Scientist: An arginine on a loop of our target, a bacterial toxin, pairs with two aspartates of a 72-residue minibinder.

The target sequence is: MAKVIFRQEAINDLNDIWTYTYEKWSEKQADTYYATIKITCSGIGENPTIGKEYHGINRKLLGLTSGKHIIFYQQISNERIEIVRILHERMDLENQITY

The starting binder is: SSEFKKFLEEMKAKISKADKEDDAEELIKLLNEIIKYLKENKGKLSDPERDELYSVINMLIALIAYVKEKQQ

Colleague: Every structure and outcome here is computed, so nothing about binding is measured. The binder's third helix supplies most of the interface. Each round is compared with the baseline, the best design so far.

Scientist: What does changing binder asparagine 32 to glutamine do?

Colleague: It scores above the start and becomes the baseline. This second-helix position trades a faint contact with target Gln96 for one with Tyr99. The gain may be indirect, since binder Leu31 and Ile61 now reach target Ile97.

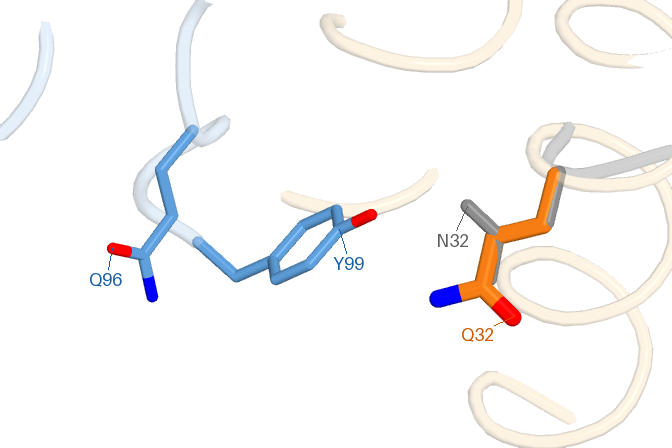
Asparagine 32 to glutamine beside target Gln96 and Tyr99, with the old side chain gray, the new orange and the target blue. In every panel, a dashed line is a polar contact in that particular model; a bond that most other predictions lack is treated as absent in the text.

Scientist: And serine 16 to tyrosine with alanine 65 to serine?

Colleague: The pair scores above the baseline and is kept. Where Ser16 grazed target Gly56, tyrosine rests against target Ile57 and Asn58, hydrogen bonding to the latter. Ser65 keeps a backbone bond to target Arg7 and adds hydrogen bonds to target Glu9 and Arg85, charged partners suited to a hydroxyl. Either replacement could be responsible.

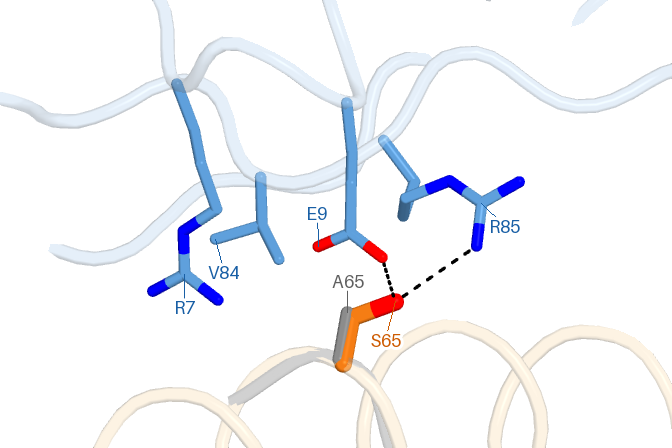
Alanine 65 to serine near target Arg7, Glu9 and Arg85.

Scientist: How about serine 55 to leucine with methionine 59 to isoleucine?

Colleague: That round scores far below the baseline. Leu55 makes fuller contact with target Tyr54, and Ile59 adds target Phe72, but binder Asp19 loses its hydrogen bond to target Asn58, and binder Asp22 its salt bridge to target Arg59. The extra packing may displace these polar links.

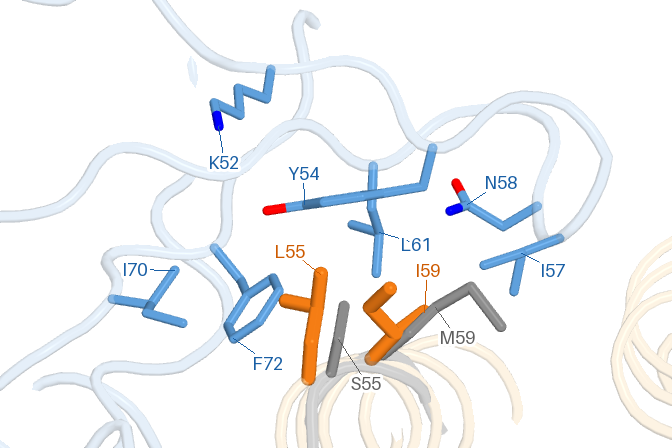
Serine 55 to leucine and methionine 59 to isoleucine near target Tyr54, Ile57 and Phe72.

Scientist: Arginine 50 to leucine?

Colleague: It scores below the baseline. Leucine removes a positive charge close to target Arg90, which ought to help, but hardly reaches that residue. Packing shifts elsewhere, without clearly explaining the drop.

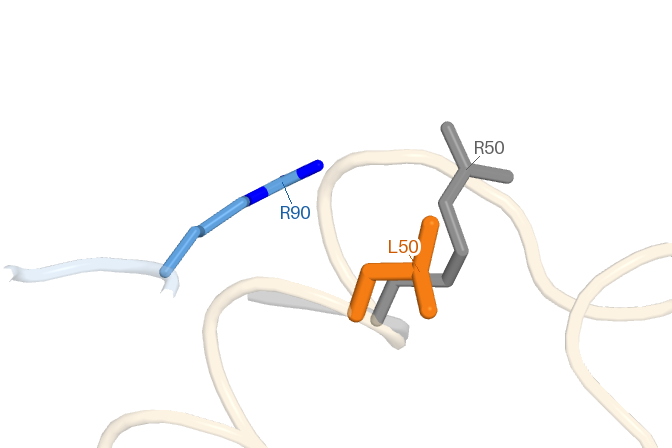
Arginine 50 to leucine beside target Arg90.

Scientist: What about tyrosine 16 to alanine, alanine 62 to valine and tyrosine 66 to isoleucine?

Colleague: Together they score above the baseline, and all three carry forward. Ala16 gives up the tyrosine's packing and hydrogen bonds. Val62 keeps target Leu61 and Phe72 and extends to Val84 and Arg85 on a target strand. Ile66 stays against target Arg59 while exchanging Gln74 for Val84. Better nonpolar cover of that strand might help, but the effects are entangled.

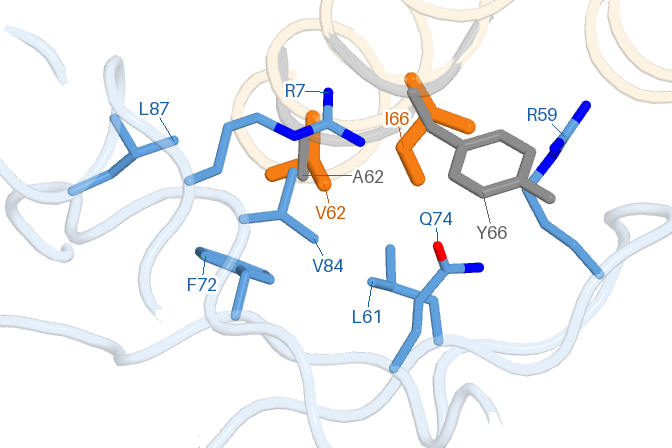
Alanine 62 to valine and tyrosine 66 to isoleucine near target Arg59, Phe72 and Val84.

Scientist: Lysine 39 to isoleucine with isoleucine 61 to tryptophan?

Colleague: This pair scores below the baseline. Ile39 still touches target Leu93 but lacks lysine's hydrogen bond to its backbone. Trp61 keeps target Leu87 and Met91 and adds Ile97. The lost bond or the added bulk could be at fault.

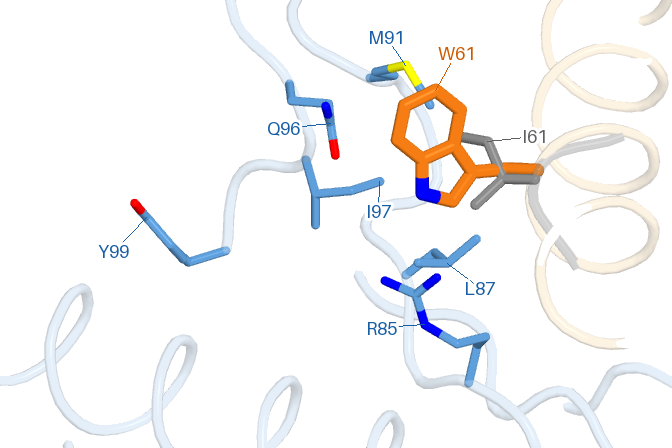
Isoleucine 61 to tryptophan among target Leu87, Met91 and Ile97.

Scientist: How do aspartate 22 to tryptophan and isoleucine 66 to phenylalanine fare?

Colleague: They score below the baseline. Trp22, in a binder loop, forfeits the salt bridge to target Arg59. Phe66 spreads onto target Arg7, Leu61 and Gln74, while binder Val62 loses target Val84. Broader contact apparently fails to offset the losses.

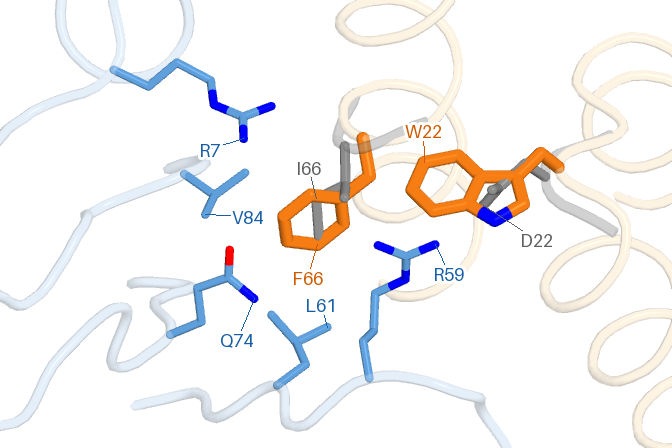
Aspartate 22 to tryptophan and isoleucine 66 to phenylalanine with target Arg59, Gln74 and Val84.

Scientist: Lysine 36 to aspartate?

Colleague: It scores level with the baseline, and a tie leaves the baseline in place. Neither side chain makes lasting contact with the target, which probably explains why reversing the charge is tolerated.

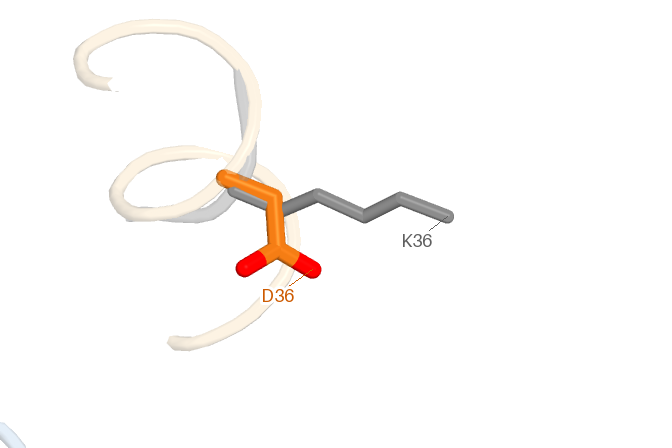
Lysine 36 to aspartate, with no target residue close enough to draw.

Scientist: And leucine 31 to valine with asparagine 58 to threonine?

Colleague: That design scores far below the baseline. Binder Asn58 lies against target Phe72 and Leu87 and hydrogen bonds to the backbone of target His88 and Glu89. Threonine, lacking the amide, retains only Phe72. The shorter Val31 also lets go of target Tyr99, so both replacements may contribute.

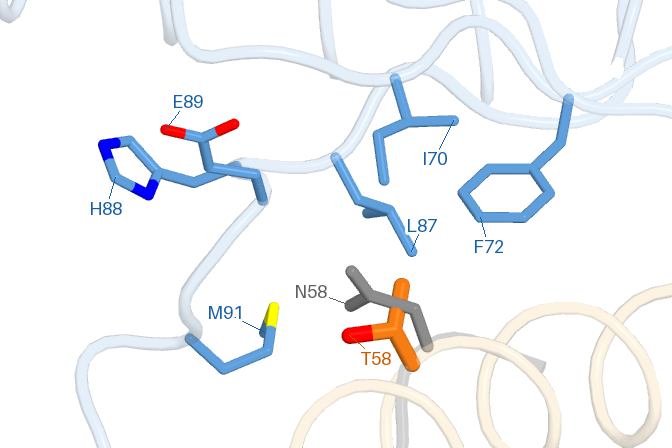
Asparagine 58 to threonine near target Phe72, Leu87, His88 and Glu89.

Scientist: What does serine 55 to leucine do alone?

Colleague: It scores about the same as the baseline. Leucine leans on target Tyr54, which serine only skimmed, to no evident benefit. This suggests the earlier fall came from Ile59 or the combination, although the baseline has since changed.

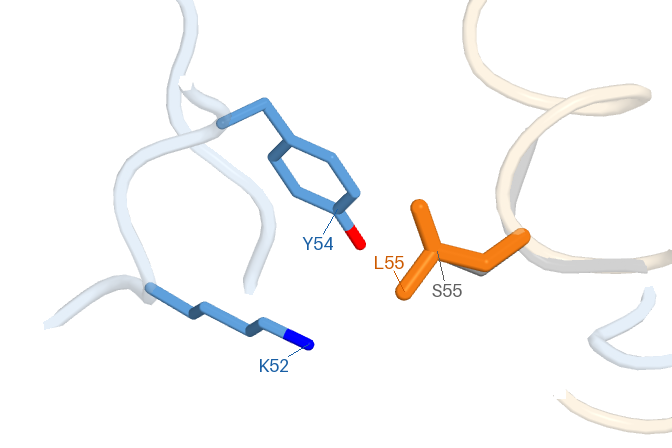
Serine 55 to leucine beside target Lys52 and Tyr54.

Scientist: Lysine 70 to glutamate?

Colleague: The result is a tie. A like charge near target Arg59 becomes a salt bridge, but binder Leu63 loses target Ile57. These may cancel, or a charge pair near the helix end may be worth little.

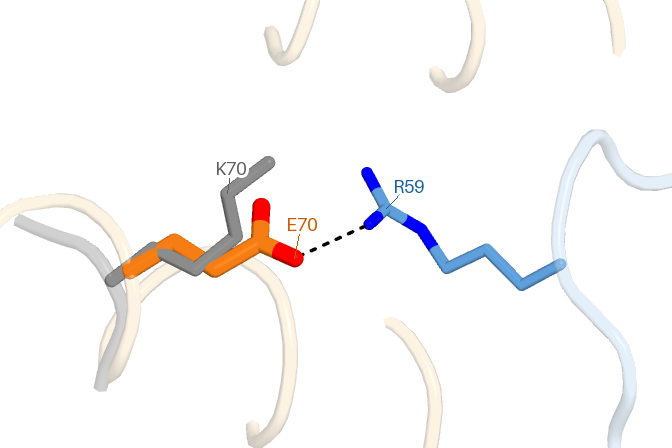
Lysine 70 to glutamate beside target Arg59.

Scientist: And isoleucine 61 to tryptophan by itself?

Colleague: It scores far below the baseline. The ring again adds target Ile97, but binder Ile35 and Ile57 both lose target Met91. Tryptophan seems too bulky for this hydrophobic cluster. Why the drop is milder alongside Ile39 is uncertain, though those Met91 contacts survive there.

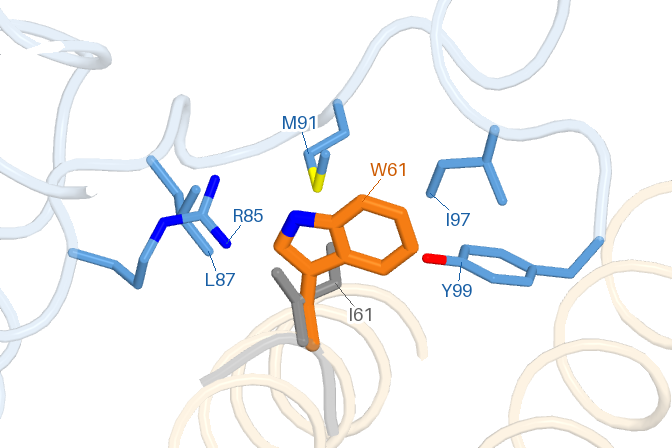
Isoleucine 61 to tryptophan near target Leu87, Met91 and Ile97.

Scientist: What about aspartate 19 to leucine, serine 65 to tyrosine and isoleucine 66 to histidine?

Colleague: They score far below the baseline. The binder cannot be placed reliably, so its new contacts are unknown. Previously, Asp19 held target Asn58 and Arg59, Ser65 bonded to target Glu9 and Arg85, and Ile66 covered target Val84. Disturbing any of these might matter.

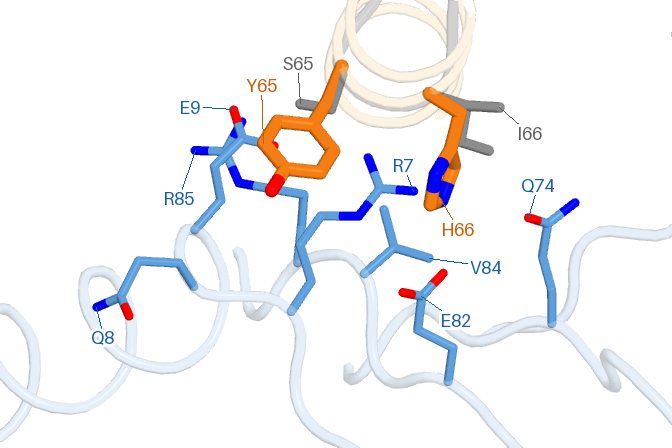
Serine 65 to tyrosine and isoleucine 66 to histidine, laid onto the earlier pose, near target Glu9, Val84 and Arg85.

Scientist: Aspartate 47 to glutamate?

Colleague: It scores on a par with the baseline. The longer side chain turns a marginal contact with target Arg90 into a salt bridge. Binder Asp51 already pairs with that arginine, so another partner may be redundant.

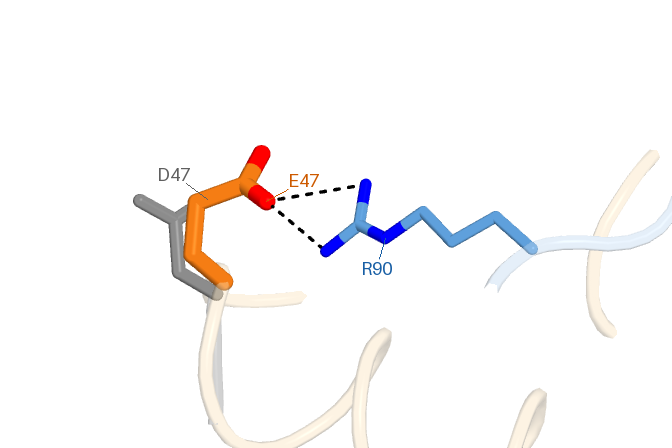
Aspartate 47 to glutamate beside target Arg90.

Scientist: What happens on returning valine 62 to alanine?

Colleague: The design scores about even, so valine stays. Alanine keeps target Leu61 and Phe72 while losing Val84 and Arg85. Valine's extra reach looks dispensable, which points toward binder positions 16 or 66 for the earlier gain.

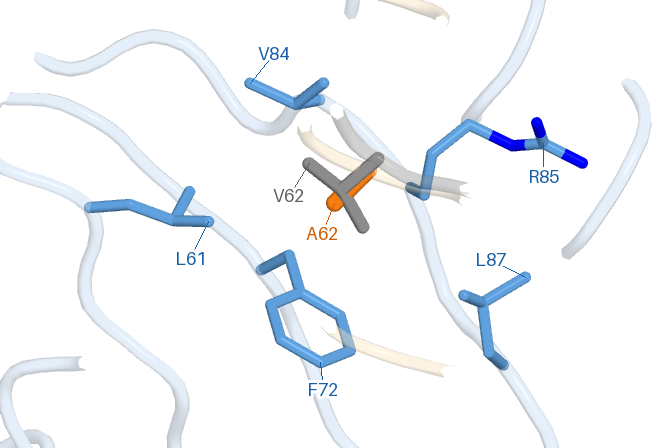
Valine 62 to alanine among target Leu61, Phe72, Val84 and Arg85.

Scientist: Isoleucine 57 to leucine?

Colleague: That matches the baseline too. Both isomers sit against target Met91, so either hydrophobic shape appears to serve.

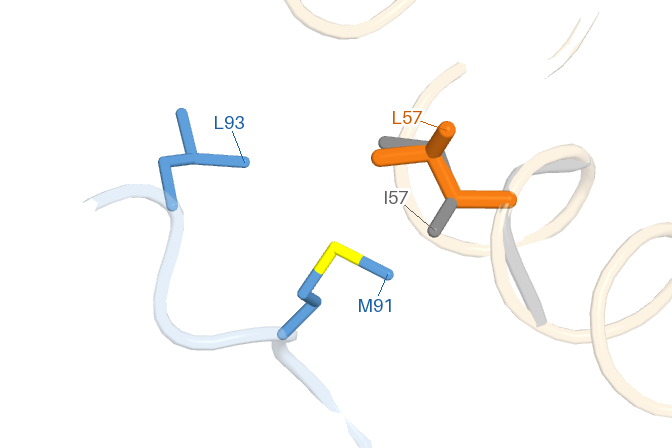
Isoleucine 57 to leucine near target Met91 and Leu93.

Scientist: And aspartate 22 to glycine, aspartate 47 to glutamate and methionine 59 to glycine?

Colleague: This round scores below the baseline. Glu47 pairs with target Arg90, a neutral change alone, so suspicion falls on the glycines. Gly22 drops the salt bridge to target Arg59, while Gly59 leaves target Tyr54 and scarcely meets target Ile57. Glycine can also destabilize a helix.

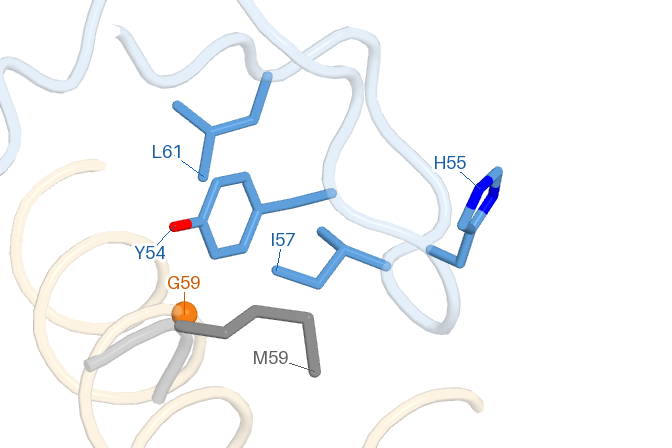
Methionine 59 to glycine near target Tyr54 and Ile57.

Scientist: Lysine 20 to serine?

Colleague: It scores much like the baseline. Serine gives up most of this first-helix lysine's contact with target Asn58, which apparently contributes little.

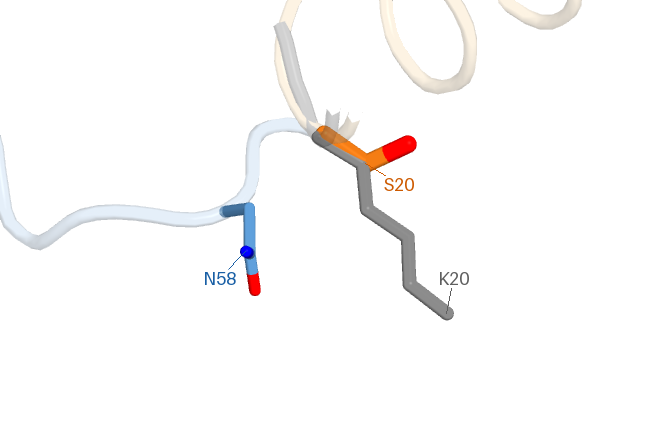
Lysine 20 to serine beside target Asn58.

Scientist: How about tyrosine 54 to arginine, methionine 59 to glutamine and leucine 63 to phenylalanine?

Colleague: The three score far below the baseline. Binder Tyr54 spans target Arg90, Met91 and Leu93. Arginine abandons the two hydrophobic partners and puts positive charge beside Arg90, despite pairing with target Asp92. Gln59 loses target Ile57, while Phe63 keeps leucine's partners. Lost hydrophobic packing is a plausible cause, though no replacement is isolated.

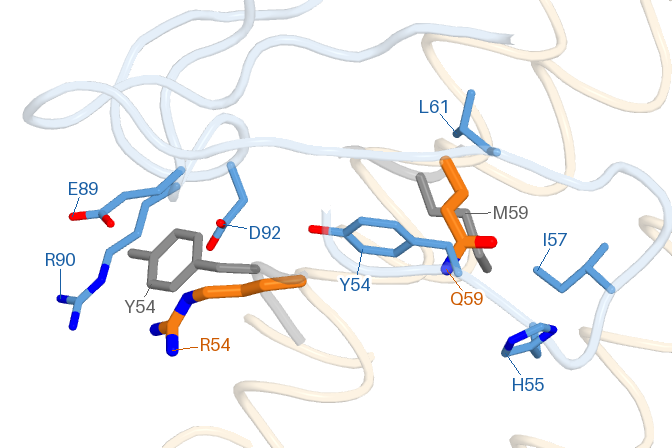
Tyrosine 54 to arginine and methionine 59 to glutamine near target Tyr54, Ile57, Arg90 and Asp92.

Scientist: Which design is best overall?

Colleague: The one from round five, with Ala16, Gln32, Val62, Ser65 and Ile66. It scores far above the start, with a confidently predicted interface.

Its sequence is: SSEFKKFLEEMKAKIAKADKEDDAEELIKLLQEIIKYLKENKGKLSDPERDELYSVINMLIVLISIVKEKQQ

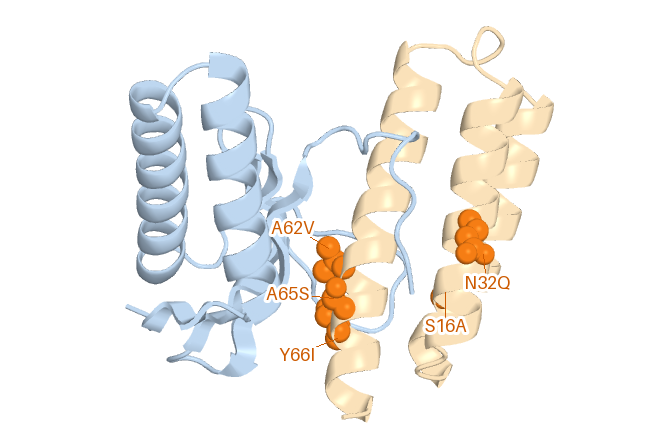
The final complex, with the target pale blue, the binder pale orange and side chains that differ from the start as orange spheres.

Scientist: So what does this target want from a binder?

Colleague: The predictions favor a helix combining moderately sized hydrophobic side chains with well-placed polar ones. Binder Tyr54, isoleucine or leucine at 57, and Ile61 surround target Met91, while binder Met59 covers target Tyr54 and Ile57. Alanine or valine suits binder position 62, and isoleucine fits 66.

The favored designs also keep binder Asn58 for the target backbone, Ser65 for target Glu9 and Arg85, and aspartates at 19 and 22 for target Arg59, though that evidence comes from combined replacements. Extra peripheral salt bridges bring no predicted gain. The predictions argue against tryptophan at 61 and, less directly, against shortening the side chains at 31 and 58 or trading away the packing at 54 and 59.